# Reshaping a minibinder against a nuclear transport factor 2 family protein

The surface we are covering is mostly helical, with small and hydrophobic side chains set among charged ones. It belongs to a nuclear transport factor 2 family protein from a Gemmatimonadota bacterium. Our binder has 77 residues in three helices. Every structure and every verdict on binding here comes from computation, with no experiment behind it.

Here is the target: MPSRLVAPISLLALLACATTEAPAPTPDPEVARAAVDSVLTALHQTASEGAWDLYFALYAPDAVFFGTDATERWSLEEFRGYASGSRGWTYEMTERHVFVDDDASTAWFDERLENAAYGETRGTGVLRRTDDGWKIAQYNLTIPIPNPLAAEFAERIRGLDAAPADTSATPE

And here is the starting binder: NDDSEEIKRALAQILQILIEAKAEAEAGGGGSEEVMKKFESILQDIEKHFRKKFSDSDDEDVEEAEKAYQILLSILQ

Here is the predicted structure of the unmutated complex.
């Protein structure tokens, strides 16, 4: 007869024991920066595989995600609803800078990413240190517009807002 | 089901523990290969246990747990 509930808890205890043989001292800024860097790398790897349970576990529960469309300001519940319809998406990091405050309680970052559909994008955000590790409190994903193209794109964007008769009533 | 949700939650907690352990190893002057090998062995034992418990299942939850396992293993690389 299969044992149903004991193994995951026992395995977590074993992992905790395995890591406690060399307990880390209080936060070293280089350890903190490396941990934040690894969170962000895991974020993009989990998204590329569509491993949404791991992906959303990297966020604080009150986190906000800002998508590439200006209307996209999502709670995790909203964002999970959006992501669940996707097999995954791939943003390849090409440059990242991570900063940690003096007591290693807050971190922030900026990163350059490549995406097959959008080209170069920028990720920025904030992480909080928690008992369960570093968690993303905010992630902002942006398609930056080169300065020589900015006026043209602004005009095109205004044209989109003006084109249809506005019937975007929200049902209630 | 409760068993698959508990396994998913455990894998997410393991992800955070692995991230911290790897960060400490890398900051300590070039990762501790012994620590990473120990984690790899533990993950392989978890995967064997998981496969045995859900043997021959094509359940969507099993597929998601296998994705999670592969991601955790790749982080150790």
């Amino acid at each position: 007869m299969p044992s149903r509930l004991v193994a995951p808890i026992s395995l977590l205890a074993l992992l905790a024991c395995a890591t406690t043989e060399a307990p880390a001292p209080t936060p070293d800024p280089e350890v903190a920066r490396a941990a934040v860097d690894s969170v962000l790398t895991a974020l993009h790897q989990t998204a590329s595989e569509g491993a949404w349970d791991l992906y959303f576990a990297l966020y604080a529960p009150d986190a906000v995600f800002f998508g590439t469309d200006a209307t996209e300001r999502w709670s995790l519940e909203e964002f999970r609803g959006y992501a669940s319809g996707s097999r995954g998406w791939t943003y390849e990091m090409t440059e990242r800078h991570v900063f940690v405050d003096d007591d290693a309680s807050t971190a922030w970052f900026d990163e350059r990413l490549e995406n097959a559909a959008y080209g170069e994008t920028r990720g920025t955000g904030v992480l909080r240190r928690t008992d369960d590790g570093w968690k993303i409190a905010q992630y902002n994903l942006t398609i930056p517009i080169p300065n020589p193209l900015a006026a043209e794109f602004a005009e095109r964007i205004r044209g989109l807002d003006a084109a249809p008769a506005d019937t975007s009533a929200t049902p209630e | 089901n409760d068993d698959s949700e508990e396994i998913k939650r455990a894998l997410a907690q393991i992800l955070q523990i692995l991230i911290e352990a790897k960060a400490e190893a890398e900051a300590g002057g070039g990762g501790s290969e012994e620590v990473m090998k120990k984690f790899e062995s533990i993950l392989q034992d978890i995967e064997k246990h998981f496969r045995k418990k859900f043997s021959d299942s094509d359940d969507e939850d099993v597929e998601e747990a296998e994705k999670a396992y592969q991601i955790l293993l790749s982080i150790l690389q």

At each step, a script makes substitutions in the best binder so far, which we call the reference.

## Tryptophan in place of Ala23, alanine in place of Lys53

The binder's Ala23, in its first helix, rests against target Ala34 and Ala35. Its Lys53, in the second, grazes target Ser3.

Honestly, this mutant looks like a large step backward in predicted binding. No reliable pose emerges. An indole ring probably cannot fit where a methyl group meets the target helix, though we cannot separate the two substitutions.

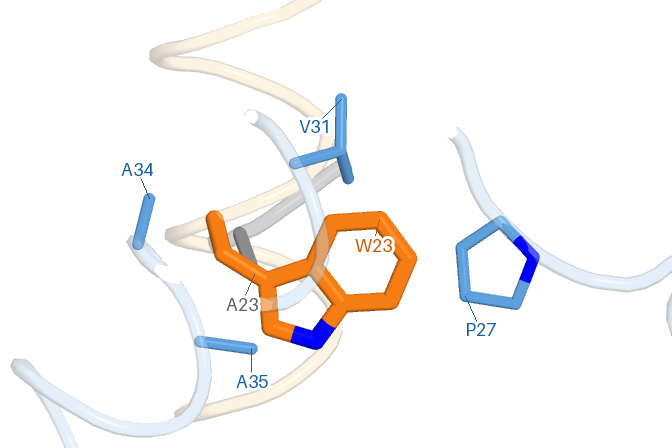
Tryptophan in place of Ala23 near target Ala34 and Ala35, with the old side chain gray, the new one orange and target residues blue. Here and below, any dashes link polar atoms that lie close in one sampled model; only those that persist from model to model count as bonds in the text.

## Aspartate in place of Glu20, valine in place of Glu24

On the binder's first helix, Glu20 forms a salt bridge with target Arg129, and Glu24 brushes target Val31.

Relative to the reference, this pair makes a poorer predicted binder. Asp20 loses the bridge and only skims target Ala35 and Gly133, while Val24 adds no real packing. The shorter acid may simply fall short of the arginine.

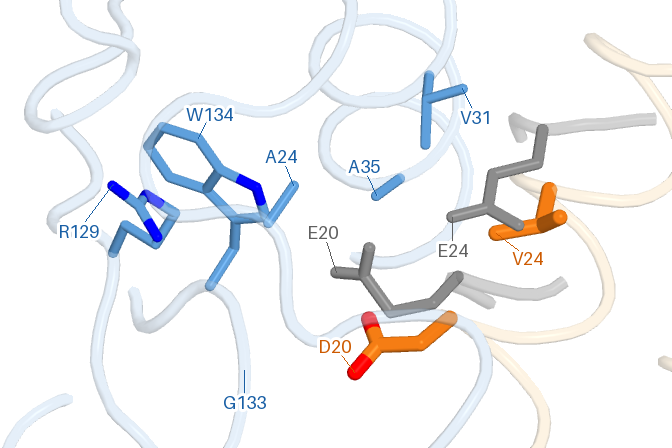
Aspartate in place of Glu20 and valine in place of Glu24, with target Val31, Ala35, Arg129 and Gly133.

## Phenylalanine in place of Ala12, histidine in place of Ile71

The binder's Ala12 lightly touches target Leu54 and Ala57. Over on its third helix, Ile71 lies against target Thr46, Glu49 and Leu54.

This variant's predicted affinity sinks far below the reference, and its placement is uncertain. Phenylalanine may crowd a tight space, or polar histidine may be a poor partner for the leucine.

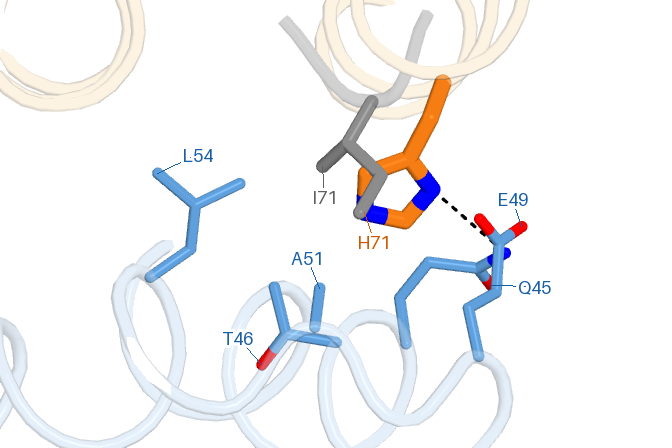
Histidine in place of Ile71, with target Thr46, Glu49 and Leu54.

## Glutamate in place of Lys8, alanine in place of Glu24, lysine in place of Ala27

All three sit on the binder's first helix. Lys8 makes a salt bridge with target Asp53, Glu24 grazes target Val31, and Ala27 packs against that valine.

The binder bearing these substitutions is predicted to stick far worse than the reference. We get no trustworthy pose. One suspect is the charge reversal, which would set an acid beside target Asp53.

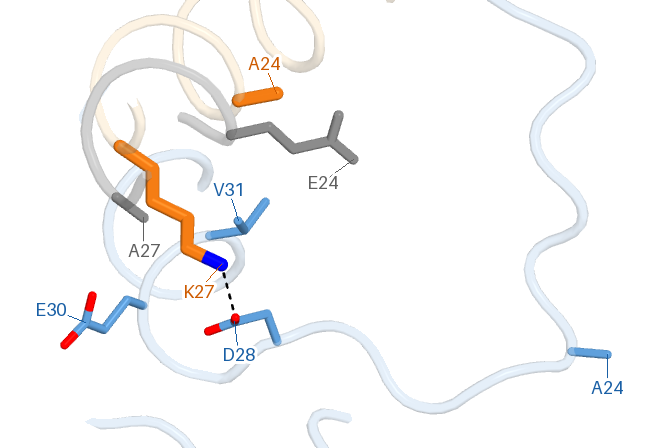
Lysine in place of Ala27 and alanine in place of Glu24, near target Glu30 and Val31.

## Glutamate in place of Lys8, alanine in place of Leu11, valine in place of Ile17

Here again is the binder's Lys8, paired with target Asp53. Its Leu11 just reaches target Leu54, and its Ile17 has no lasting partner.

In the prediction, this looks like a major setback, again without a dependable pose. The shared Glu8 makes charge repulsion more plausible, although trimming two hydrophobic side chains could also loosen the binder's fold.

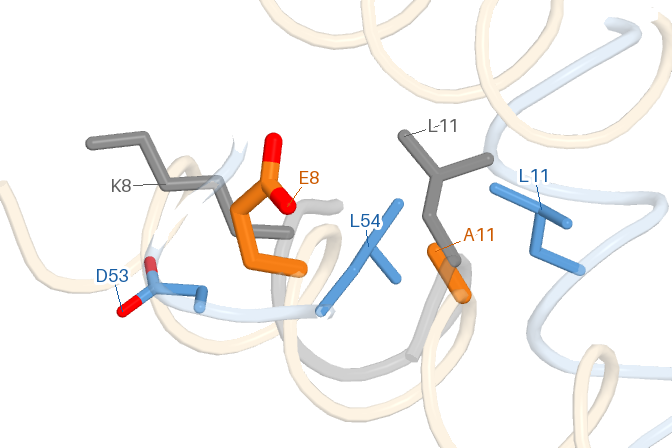
Glutamate in place of Lys8 and alanine in place of Leu11, with target Asp53 and Leu54.

## Glutamate in place of Asp3, glutamine in place of Lys53, lysine in place of Ser74

The binder's Asp3 leans on target Arg4, its Lys53 skims target Ser3, and its Ser74 hydrogen-bonds to target Gln45.

Relative to the reference, we get a roughly equivalent predicted binder. Glu3 now forms a salt bridge with target Arg4, and Lys74 with target Glu49, while Gln53 stays peripheral. Perhaps water competes too well for these charges. We keep the starting design.

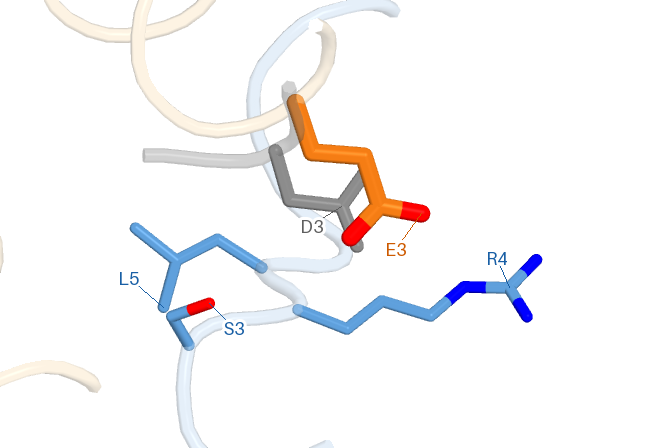
Glutamate in place of Asp3, with target Ser3, Arg4 and Leu5.

## Leucine in place of Ile19, valine in place of Ile71

The binder's Ile19 sits against target Ala35, Ser38 and Val39, and its Ile71 against target Thr46, Glu49 and Leu54.

This variant's predicted affinity rises above the reference. Leu19 trades target Ala35 for Ala42, Val71 keeps the same partners, and binder Lys67 picks up target Ala51. Reshaping these side chains while keeping them hydrophobic may seat the helices better. Both substitutions go into our new reference.

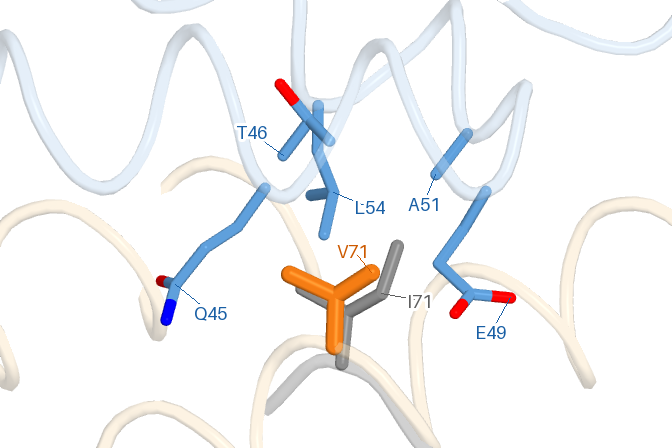
Valine in place of Ile71, with target Thr46, Glu49, Ala51 and Leu54.

## Lysine in place of Glu6, asparagine in place of Leu15

The binder's Glu6 hardly reaches target Ile9, while its Leu15 nestles against target Leu54 and Leu58.

The binder bearing this pair is expected to stick much worse than the reference, and no convincing pose appears. Asparagine is the likelier cause, since two leucines offer its amide no side-chain hydrogen bonds.

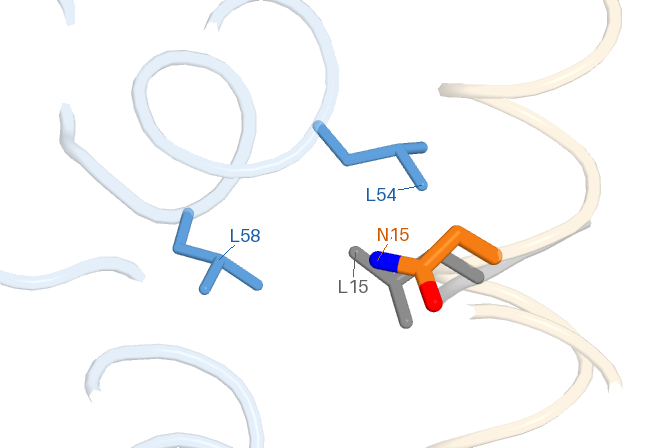
Asparagine in place of Leu15, with target Leu54 and Leu58.

## Isoleucine in place of Leu19, serine in place of Ala68

The binder's Leu19 contacts target Ser38, Val39 and Ala42. Its Ala68, on the third helix, touches target Leu54.

Honestly, the prediction looks like a wash. Ile19 recovers its original partners, and Ser68 still meets the leucine. So position 19 seems to accept either isomer, which hints that Val71 mattered in the earlier gain. The reference stands.

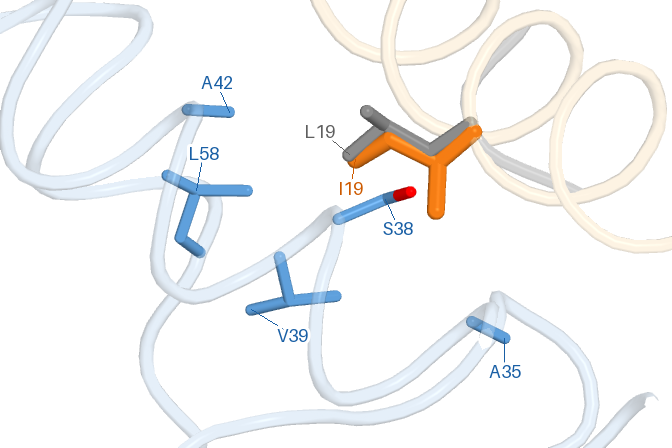
Isoleucine in place of Leu19, with target Ala35, Ser38, Val39 and Ala42.

## Leucine in place of Glu24, arginine in place of Phe54, lysine in place of Ala68

The binder's Glu24 brushes target Val31, its Phe54 makes no regular contact with the target, and its Ala68 rests on target Leu54.

Relative to the reference, these make a far poorer predicted binder. Yet Leu24 packs against the valine, and Lys68 gains a salt bridge with target Asp53. Binder Lys67 does lose target Ala51, but the contacts hardly explain such a drop. Lysine may be too bulky here, or Arg54 may unsettle the binder itself.

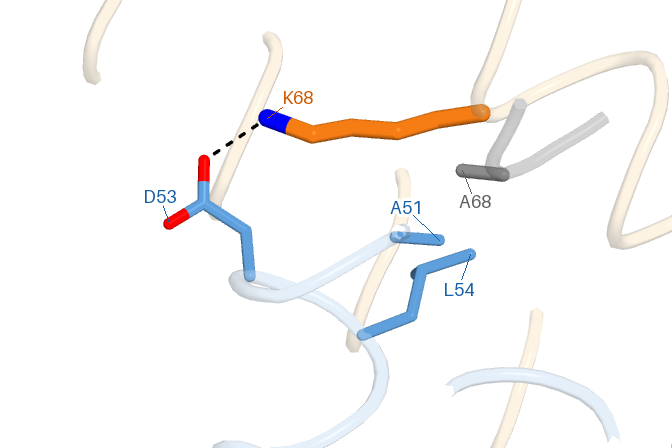
Lysine in place of Ala68, with target Ala51, Asp53 and Leu54.

## Arginine in place of Glu26, aspartate in place of Glu64

The binder's Glu26 skims target Ala34 and Ser38, and its Glu64 lies near the like charge of target Asp53.

This variant's affinity probably stays level with the reference in the model. Arg26 forms a salt bridge with target Asp37 and hydrogen-bonds to target Ser38 and the Ala34 backbone. Asp64 still faces an acid. Pinning down a flexible arginine may cost what its bonds repay, and neither substitution is kept.

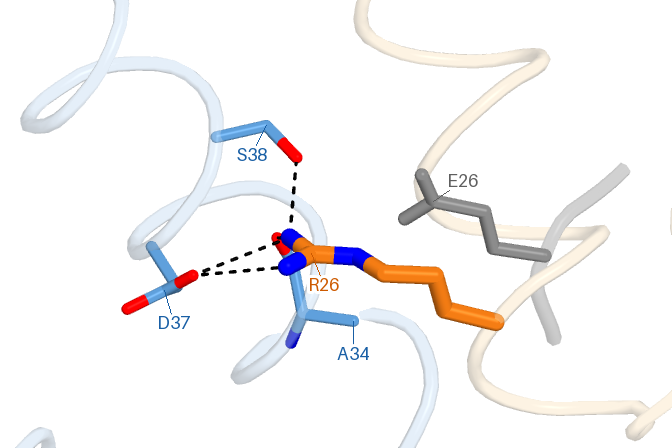
Arginine in place of Glu26, with target Ala34, Asp37 and Ser38.

## Tyrosine in place of Ser4, alanine in place of Phe39

The binder's Ser4, early in the first helix, has no steady partner. Its Phe39, in the second, presses on target Leu15.

The binder bearing this pair is predicted to stick better than the reference. Tyr4 hydrogen-bonds to target Asp53, Ala39 gives up the leucine contact, and the backbone of binder Leu19 bonds to target Ser38. Tyrosine's reach may help, or removing the phenyl ring may let the target settle. We carry both forward.

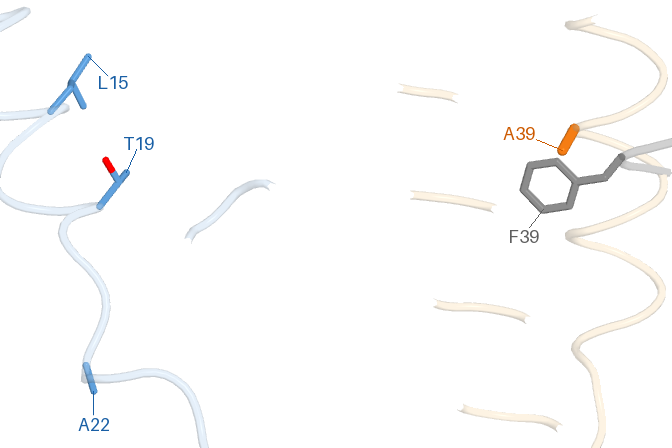
Alanine in place of Phe39, with target Leu15, Thr19 and Ala22.

## Asparagine in place of Lys8, asparagine in place of Gln16, glutamine in place of Ile75

In this reference, binder Lys8 lies against target Asp53, close to target Arg80. Binder Gln16 touches target Asp132, and binder Ile75 grazes target Gln45.

This mutant looks like a step backward in predicted binding. Asn8 hydrogen-bonds to target Asp53, Asn16 to target Lys135 and the Asp132 backbone, and Gln75 to target Gln45. But the bond from binder Leu19 to target Ser38 disappears. The new bonds may not make up for that loss and the missing positive charge.

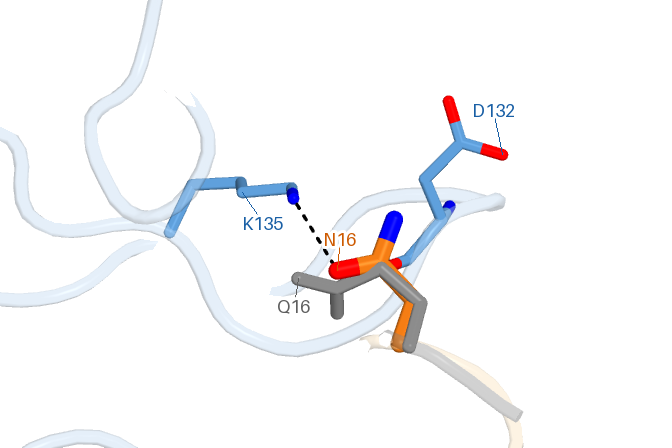
Asparagine in place of Gln16, with target Asp132 and Lys135 and the old binder overlaid on the new pose.

## Proline in place of Ala12, proline in place of Ala27, asparagine in place of Ala68

The binder's Ala12 lightly meets target Leu54 and Ala57, its Ala27 touches target Glu30 and Val31, and its Ala68 sits on target Leu54.

Relative to the reference, we have a much poorer predicted binder. Pro12 packs against target Ala57, Pro27 loses target Val31, and Asn68 stays on the leucine. Hydrogen bonds from binder Tyr4, Leu19 and Glu64 vanish. Proline lacks the backbone hydrogen a helix needs, so the first helix is plausibly distorted.

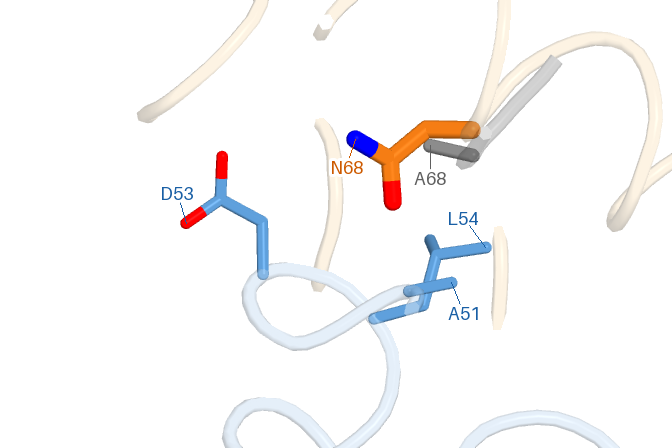
Asparagine in place of Ala68, with target Ala51, Asp53 and Leu54.

## Alanine in place of Lys38, serine in place of Ala68, methionine in place of Leu76

Neither Lys38 in the binder's second helix nor Leu76 in its third holds a contact with the target. Its Ala68 rests on target Leu54.

This variant's computed affinity climbs above the reference. Ala38 just reaches target Leu12 and Leu15, Ser68 keeps its partner, and Met76 makes no steady contact. Binder Glu6 gains a hydrogen bond to target Ser3, and binder Ile17 meets target Leu12. Serine brought no evident gain earlier, so perhaps removing lysine lets the target's hydrophobic first helix approach. All three enter the reference.

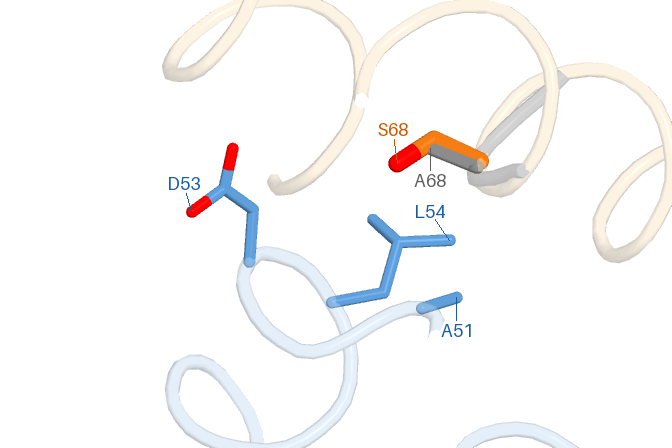
Serine in place of Ala68, with target Asp53 and Leu54 and the old binder overlaid on the new pose.

## Leucine in place of Ala21, isoleucine in place of Leu72

The binder's Ala21 has no regular partner on the target, while its Leu72 packs against target Leu54.

The binder bearing this pair is predicted to stick worse than the reference. Leu21 finds no partner and Ile72 keeps the contact, but the pose shifts. Binder Leu15 loses target Leu58, and the recent Glu6 and Ile17 contacts go too. Either substitution might alter how the binder's helices fit together.

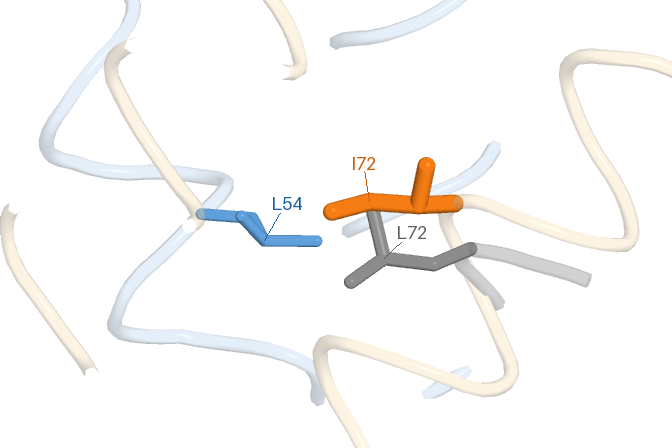
Isoleucine in place of Leu72, with target Leu54.

## What this target wants from a binder

Our best design carries Tyr4, Leu19, Ala38, Ala39, Ser68, Val71 and Met76. It is predicted to bind far better than the start, with a confidently modelled interface.

Here is its sequence: NDDYEEIKRALAQILQILLEAKAEAEAGGGGSEEVMKAAESILQDIEKHFRKKFSDSDDEDVEEAEKSYQVLLSIMQ

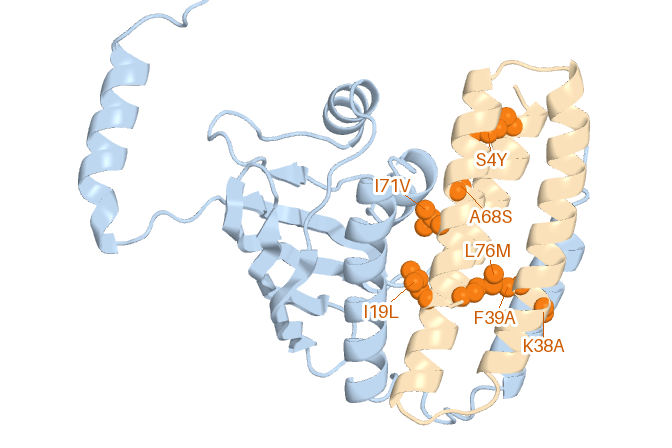
The final complex, with the target pale blue, the binder pale orange and side chains that differ from the start as orange spheres.

The predictions favor a hydrophobic cluster around target Leu54, built from binder Leu15, Val71 and Leu72, with a small alanine or serine at binder position 68. They favor leucine or isoleucine at 19, against target Ser38 and Val39, and alanines at 12, 23 and 27. Target Asp53 appears well served by binder Lys8 and Tyr4. Facing the target's first helix, the best design has small side chains at 38 and 39, with binder Ile17, Val35 and Ile42 supplying the packing.

The same predictions argue against bulky rings at the tight alanine sites, polar residues at 15 or 71, an acid at 8, a shorter acid at 20 and prolines in the first helix. Added salt bridges bring no clear predicted gain. Since the substitutions always come in groups, each of these preferences remains an inference.